# Substitutions in a nanobody directed at a Pseudonocardia MerR family regulator

The target was a MerR family transcriptional regulator from unclassified Pseudonocardia.

Target sequence: MTDRPPTRANLASTSAAARSLGVHQSTLSRWASTGVVHPEARTVGGHMRWDLQKLRDELEAAGAVLPTSQD

Starting nanobody, numbered sequentially along the chain: QVQLVESGGGLVQPGGSLRLSCAASGFTISNGAVGWYRQAPGKQRELVARFTSSRPPSYADSVKGRFTISGDNAKNTVYLQMNSLKPEDTAVYYCNARRLSLGSDGGPSEYWGQGTQVTVSS

The two are predicted to dock like this:
Amino acid sequence: MTDRPPTRANLASTSAAARSLGVHQSTLSRWASTGVVHPEARTVGGHMRWDLQKLRDELEAAGAVLPTSQD
Amino acid sequence: QVQLVESGGGLVQPGGSLRLSCAASGFTISNGAVGWYRQAPGKQRELVARFTSSRPPSYADSVKGRFTISGDNAKNTVYLQMNSLKPEDTAVYYCNARRLSLGSDGGPSEYWGQGTQVTVSS
């Protein structure tokens, strides 16, 4: 819908996103490179930035069973 | 070996209802994402409904309020209740299952059923 990526300050680095999922950073990077998940944005230096809710939604749609947020 | 077997398709008049079933073997429906796609002649396959055990179902906008996806873990079967059917719902409906292991080196595994025809016509 929107013409530009979100600019909210809550976008996470790859390391923080991987930690929130309980996976290694290399796993998340591989999922991004193979198209399983999509970063919300990239920095000028090419580093990926993640919307954590969108990331969780994509993983669940791909068939991951994630820890619940209430646990 | 995973098998997904759809049933429940058929010919129905506009305004009618059908319930599709997807019986799974070799795949436990609570261990991944299970959903329904459809493909009408000359169109791309589109997601209709999907759920996992940990989230409420999601639906395509064109079917919200009319279709309901549900699962029966004891029978390892996923259902699509289709109400208020329209000619635009005419398509082959496919069951889809996906699993992504958080601890594995592999990507997602994906499985498809054979499809069941739904035809909505006066």

All structures and effects on binding were computed, and none was measured experimentally.

## 1. L102H and G106P

L102H with G106P greatly weakened predicted binding relative to the starting design, which remained the reference. Leu102, in the binder's CDR3 loop, had rested against a hydrophobic patch formed by target Val23, Trp31, Ala64 and Leu66, while Gly106 had only grazed Trp31. The variant could not be placed confidently on the target. Polar histidine may have suited the patch poorly, or proline may have distorted the loop.

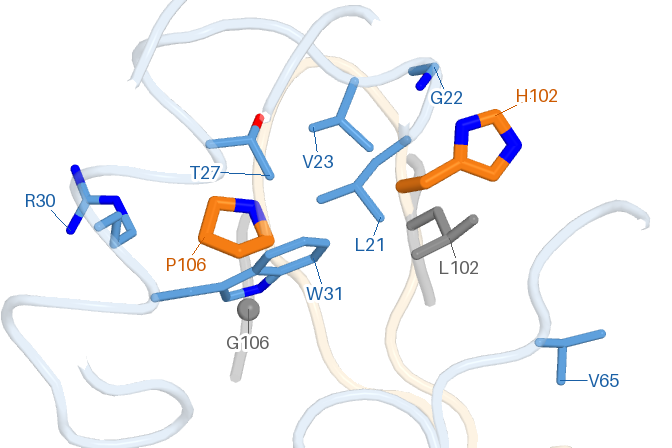
L102H and G106P near target Val23, Thr27, Arg30 and Trp31, with old side chains in gray, new ones in orange and target residues in blue. Dashes in these pictures mark polar contacts in a single prediction; the text follows the consensus of the predictions, so the two can differ.

## 2. G32V and L100F

Predicted binding by the G32V/L100F variant trailed far behind that of the reference, and no reliable complex emerged. Leu100 in CDR3 had packed against target Trp31, Ala62 and Ala64, with a hydrogen bond between its backbone and that of target Gly63. Gly32 in CDR1 had made only glancing contact. Phenylalanine was perhaps too bulky for so close an approach, although valine could also have crowded the interface.

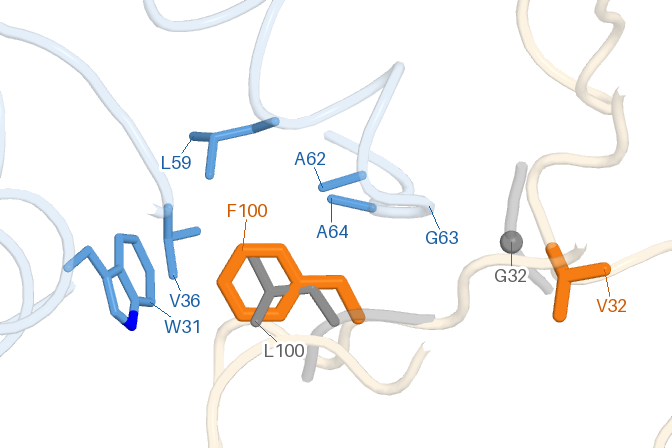
L100F and G32V with target Trp31, Ala62, Gly63 and Ala64.

## 3. A33V, R55Y and L102K

When A33V, R55Y and L102K were introduced, the modelled complex was much weaker and its geometry uncertain. Arg55 in CDR2 had formed salt bridges with target Asp57 and Glu60, which neutral tyrosine could not reproduce. Lysine brought a charge to the position facing the hydrophobic patch. Either change seemed a likelier cause than the one at binder Ala33, which had scarcely met the target.

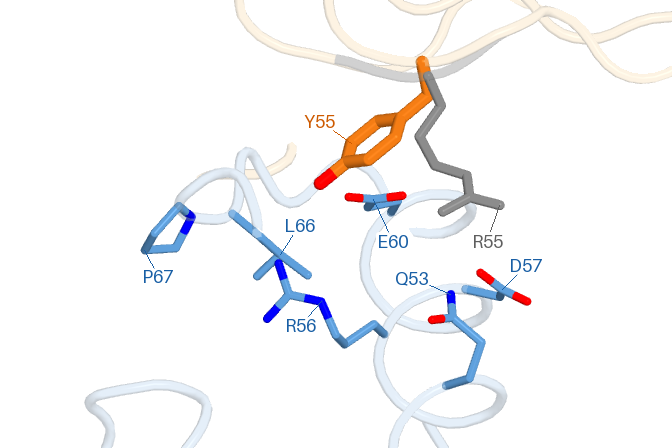
R55Y laid onto the reference pose, near target Arg56, Asp57 and Glu60.

## 4. N31R and S54H

N31R with S54H had essentially no effect on predicted binding, and neither was carried forward. Binder residue 31 brushed target Val65 and Gly63 both before and after substitution. His54 in CDR2 kept the serine's faint contact with target Glu60 and just reached Leu66. Both positions appeared to lie at the rim, where larger polar side chains could remain in solvent.

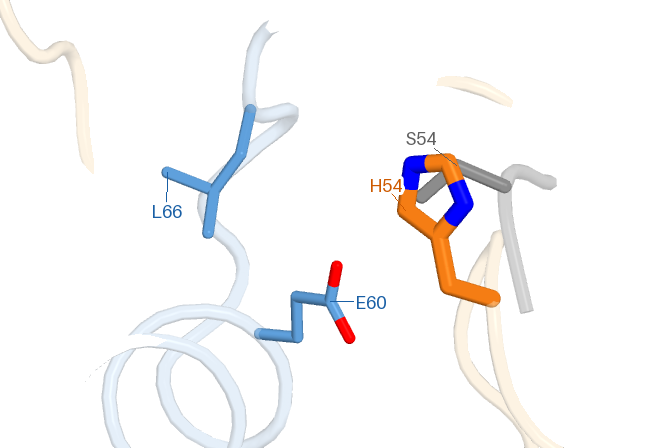
S54H beside target Glu60 and Leu66.

## 5. S54A and L100R

Computed binding by the S54A/L100R variant fell far short of the reference, with no dependable binding arrangement. Binder Ser54 had been marginal and had tolerated histidine, so L100R was the more probable cause. Burying arginine against target Trp31, Ala62 and Ala64 would strip water from its charged group, and none of those residues offered an opposite charge.

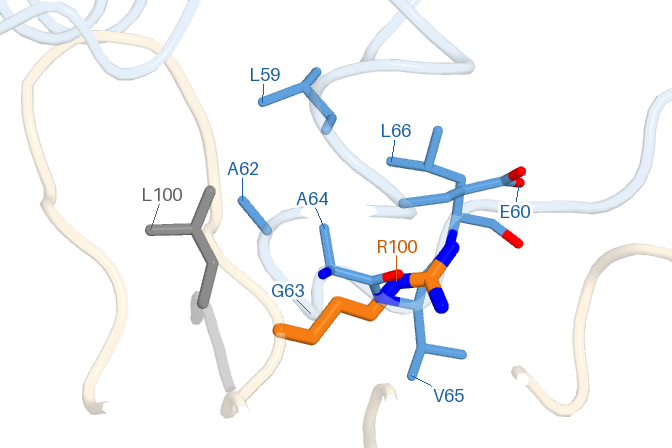
L100R superimposed on the reference pose, with target Leu59, Ala62, Gly63 and Ala64.

## 6. S54D and L100Y

With S54D and L100Y, the predicted complex was far weaker and poorly defined. Tyrosine put a rigid ring and a hydroxyl where binder Leu100 had fitted against target Trp31 and Ala64. Aspartate added a negative charge near target Glu60. Crowding and repulsion were both plausible, and this variant did not separate them.

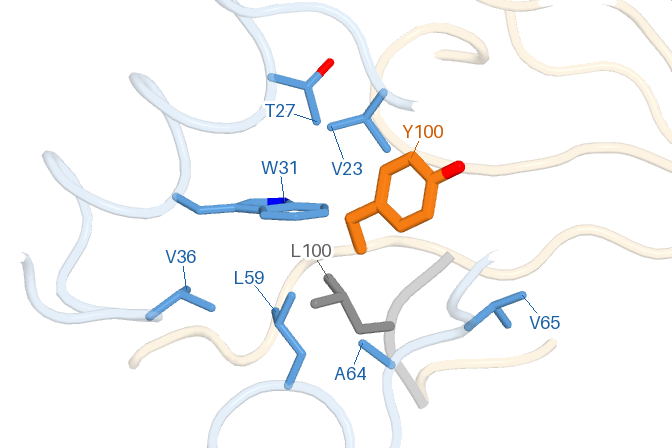
L100Y among target Val23, Trp31, Val36, Leu59 and Ala64.

## 7. N31S, G32A and R98Q

N31S, G32A and R98Q together sharply weakened predicted binding and left the nanobody's placement unresolved. Arg98 in CDR3 had hydrogen-bonded to the backbone of target Ala61 and lain against Ala62. The shorter, neutral glutamine may have failed to engage this end of the target helix. The two CDR1 residues had made little contact, but replacing glycine could have altered their loop.

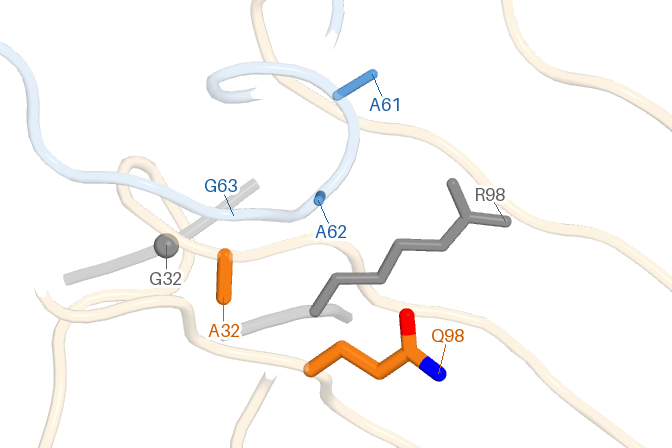
R98Q and G32A near target Ala61, Ala62 and Gly63.

## 8. D105P and G107P

Predicted binding by the D105P/G107P variant surpassed that of the reference. Asp105 in CDR3 had merely skimmed target Arg30, whereas Pro105 packed against Thr27 and Arg30 and made a backbone hydrogen bond to Trp31. Binder Pro107 lightly touched target Val36, where glycine had made no steady contact.

Neighbouring binder residues also gained: the Gly106 backbone bonded to target Trp31, and Pro108, previously against target Val36, now met Ala62. Because proline restricts the backbone, the pair may have held CDR3 in a shape complementary to the target. Both substitutions were carried forward in the new reference.

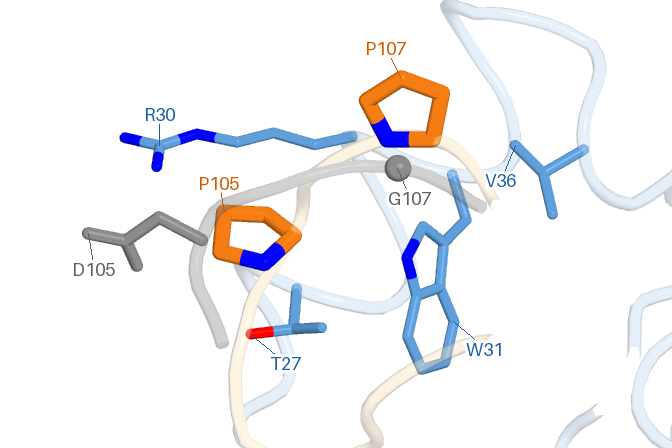
D105P and G107P with target Thr27, Arg30, Trp31 and Val36.

## 9. G32Q, R55S and P105K

When G32Q, R55S and P105K were introduced, the computed complex was much weaker, with no trustworthy orientation. Serine could not replace the salt bridges from binder Arg55 to target Asp57 and Glu60. Lysine removed the newly acquired proline and would have set a positive charge near target Arg30. Either could explain the loss, as could the added bulk at binder position 32.

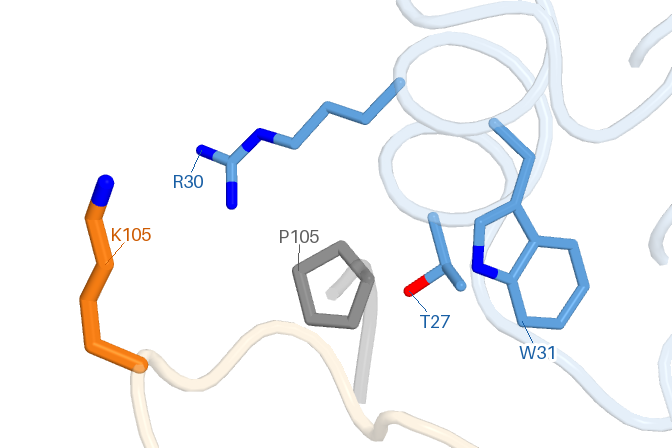
P105K overlaid on the reference pose, beside target Thr27, Arg30 and Trp31.

## 10. A33N, R98Y and L102Y

A33N, R98Y and L102Y severely weakened predicted binding, and the new contacts could not be established. In the reference, binder Arg98 had rested on target Ala62, and Leu102 on target Val23, Trp31 and Leu66. Tyrosine rings may have fitted poorly in place of these more flexible chains. An effect of asparagine at the lightly contacting binder position 33 could not be excluded.

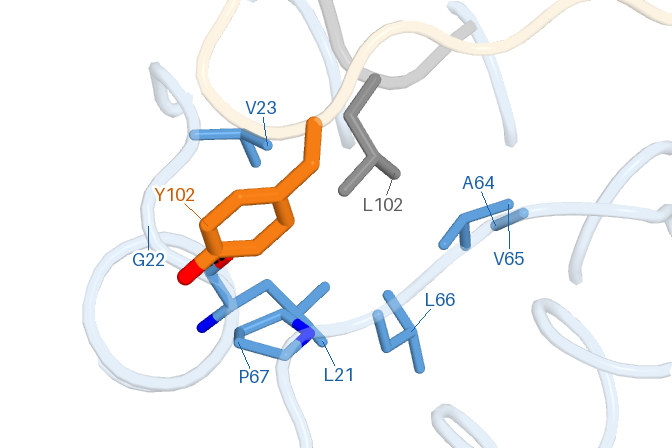
L102Y near target Val23, Ala64 and Leu66.

## 11. S54R, S101D and G106A

Modelled binding by the S54R/S101D/G106A variant exceeded that of the reference. Binder Ser54, which in that reference hydrogen-bonded to target Glu60, gave way to an arginine that grazed Val65, Leu66 and Thr68. In CDR3, Asp101 touched target Trp31 as lightly as serine had. Ala106 lost the glycine's backbone hydrogen bond to Trp31, while the backbone of binder Ser104 gained one.

These contacts did not readily explain the improvement. Alanine may have further restrained the loop, but no substitution was tested alone. All three were retained in the new reference.

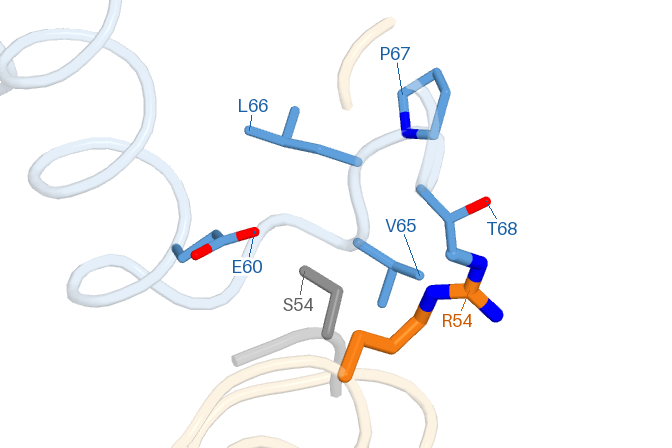
S54R with target Glu60, Val65, Leu66 and Thr68.

## 12. L102Y and P108K

On introduction of L102Y and P108K, the predicted complex was far weaker and lacked a credible arrangement. Binder Pro108 had lain against target Val36 and Ala62, a nonpolar surface unlikely to favor a flexible, charged lysine. Tyrosine again replaced Leu102 at the hydrophobic patch. Its recurrence in a large loss suggested a poor fit without proving it.

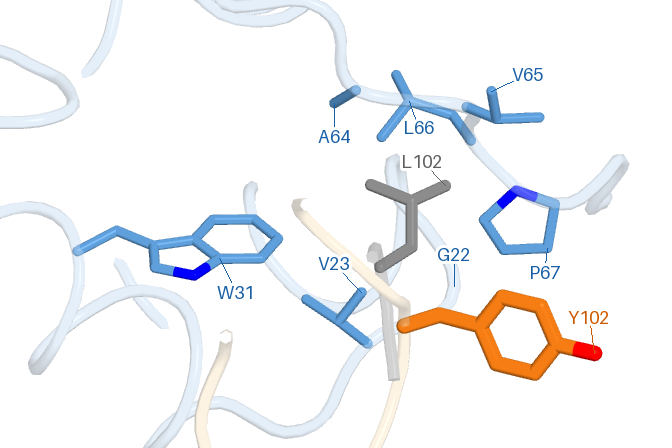
L102Y with target Val23, Trp31, Ala64 and Leu66.

## 13. R54I, R55T and L100H

R54I, R55T and L100H greatly reduced computed binding, leaving no well-defined complex. Threonine could not maintain the salt bridge from binder Arg55 to target Glu60. Histidine offered a flat, polar ring to the nonpolar site that had held binder Leu100. These changes probably mattered more than replacing the peripheral Arg54.

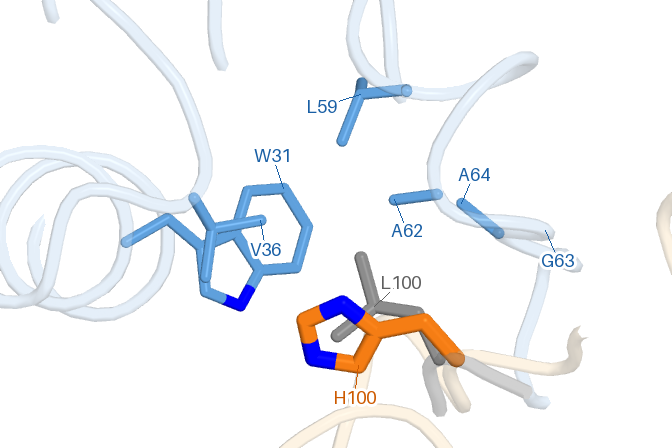
L100H among target Trp31, Ala62, Gly63 and Ala64.

## 14. A33V, L102W and P105R

Predicted binding by the A33V/L102W/P105R variant lagged far behind that of the reference, despite added contacts. Binder Val33 packed against target Glu60 and Gly63, and Trp102 kept the leucine's partners while reaching target Leu59. Binder Thr52 gained packing and a hydrogen bond with target Glu60, and Arg98 traded contact with target Ala62 for a bond to the Ala61 backbone.

However, binder Arg105 placed its positive charge close to target Arg30 and lacked the proline's contact with Thr27. The backbone hydrogen bonds from binder residues 104 and 105 to target Trp31 also disappeared. Repulsion and a loosened CDR3 plausibly outweighed the gains.

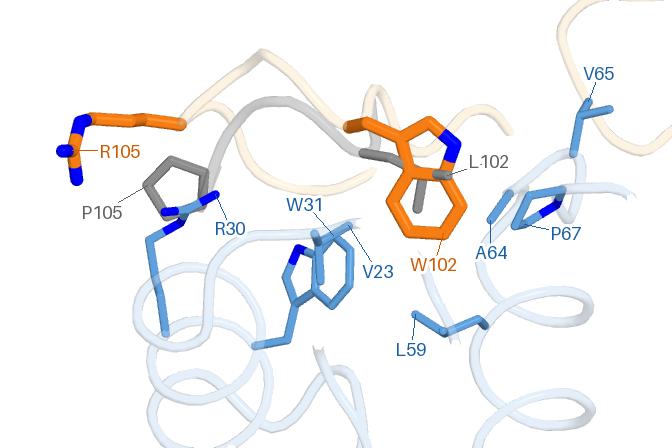
L102W and P105R with target Val23, Arg30, Trp31 and Leu59.

## 15. N31Q and P108V

When N31Q and P108V were introduced, the modelled complex was much weaker. Little changed locally: binder Gln31 stayed at the rim, and Val108 still met target Val36 and Ala62. Elsewhere in CDR3, Leu102 lost target Val23, Pro105 lost target Thr27, and Ser104 lost its hydrogen bond to target Trp31. Pro108 may therefore have supported the shape of the loop in a way that valine could not.

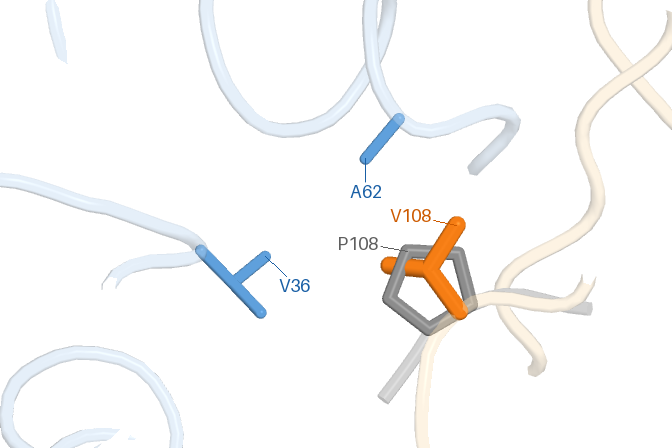
P108V beside target Val36 and Ala62.

## 16. L102F and A106N

L102F with A106N strongly weakened predicted binding. Binder Phe102 contacted target Val23, Trp31, Ala64 and Leu66 just as leucine had, and Asn106 gained a backbone hydrogen bond to target Trp31. The contacts did not account for the loss, and neither substitution could be singled out.

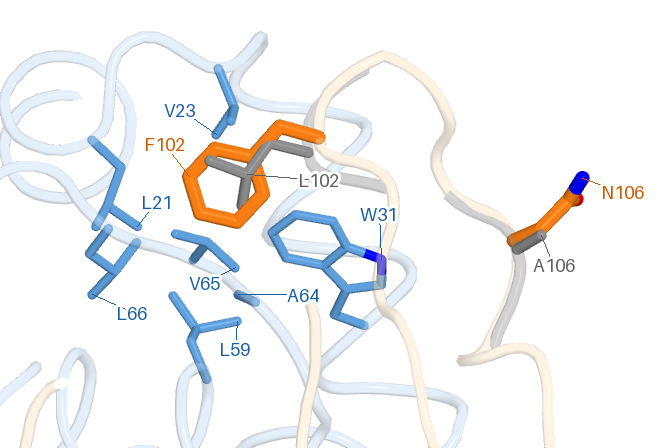
L102F and A106N near target Val23, Trp31, Ala64 and Leu66.

## 17. R54N, R99P and L100F

Computed binding by the R54N/R99P/L100F variant fell far below that of the reference, and its docking was uncertain. Binder Arg54 and Arg99 had made only faint contacts, the latter with target Ala62 and Gly63. Proline could nevertheless have disturbed the adjacent backbone bond from binder residue 100 to target Gly63. Phenylalanine may again have been too large for the leucine's site.

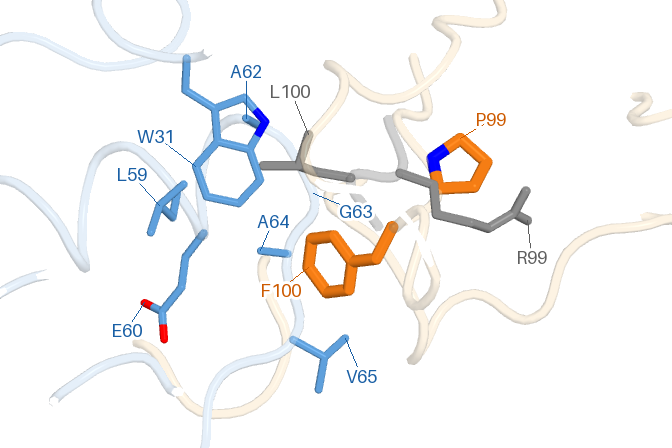
L100F and R99P laid onto the reference pose, with target Trp31, Ala62, Gly63 and Ala64.

## 18. A33V and L100R

With A33V and L100R, the predicted complex was far weaker and could not be positioned reliably. Binder Val33 had been accommodated against the target in variant 14, although that design also fared badly. The likelier cause was again a long, charged arginine replacing Leu100 against target Trp31, Ala62 and Ala64.

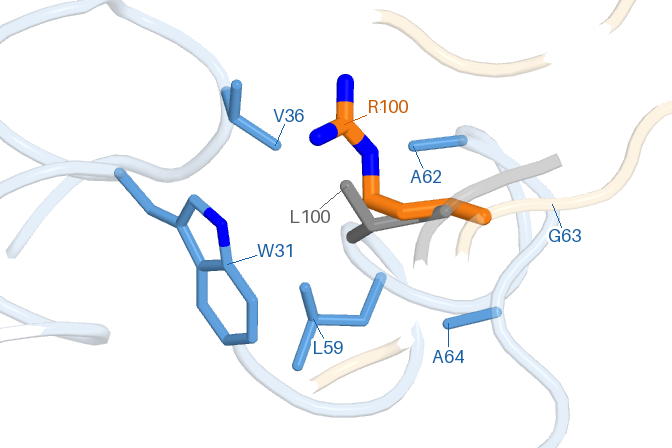
L100R among target Trp31, Val36, Ala62 and Ala64.

## Final design

Variant 11 was the best design overall, carrying S54R, S101D, D105P, G106A and G107P. Its predicted binding was far better than that of the starting nanobody, and its interface was modelled with moderate confidence.

Final sequence: QVQLVESGGGLVQPGGSLRLSCAASGFTISNGAVGWYRQAPGKQRELVARFTSRRPPSYADSVKGRFTISGDNAKNTVYLQMNSLKPEDTAVYYCNARRLDLGSPAPPSEYWGQGTQVTVSS

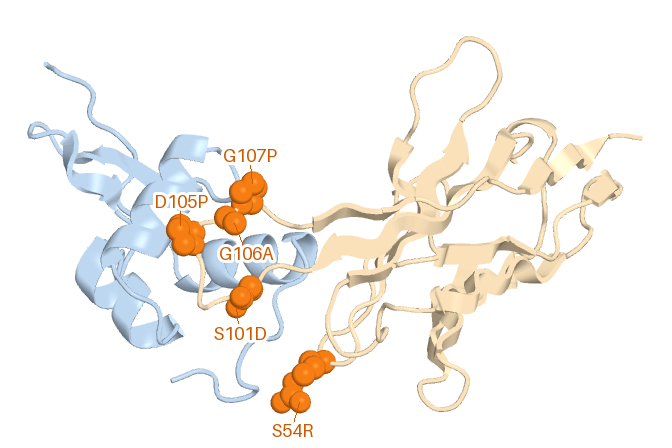
The final complex, with the target in pale blue, the binder in pale orange and side chains that differ from the start as orange spheres.

## What the predictions favored

The predictions favored a CDR3 that gathered compact, nonpolar side chains around target Trp31. Binder Leu100 also covered target Ala62 and Ala64 and bonded to the Gly63 backbone, while Leu102 covered target Val23, Ala64 and Leu66. Every variant with an aromatic or positively charged replacement for either leucine fared much worse, although each carried other substitutions.

Proline was favored at binder position 105, against target Thr27 and Arg30, and at 108, against target Val36 and Ala62. The restrained loop probably helped present the backbones of residues 104 and 105 for hydrogen bonding to target Trp31. Binder arginines completed the interface: Arg55 formed a salt bridge with target Glu60, Arg98 met target Ala62, and the unvaried Arg50 met target Ala61. Rim positions 31 and 54 tolerated some larger polar residues.

The predictions argued against charge or added bulk at the two leucines, positive charge near target Arg30, and removal of binder Arg55, Arg98 or Pro108. Preserving the fit of the whole loop appeared to matter more than adding individual contacts.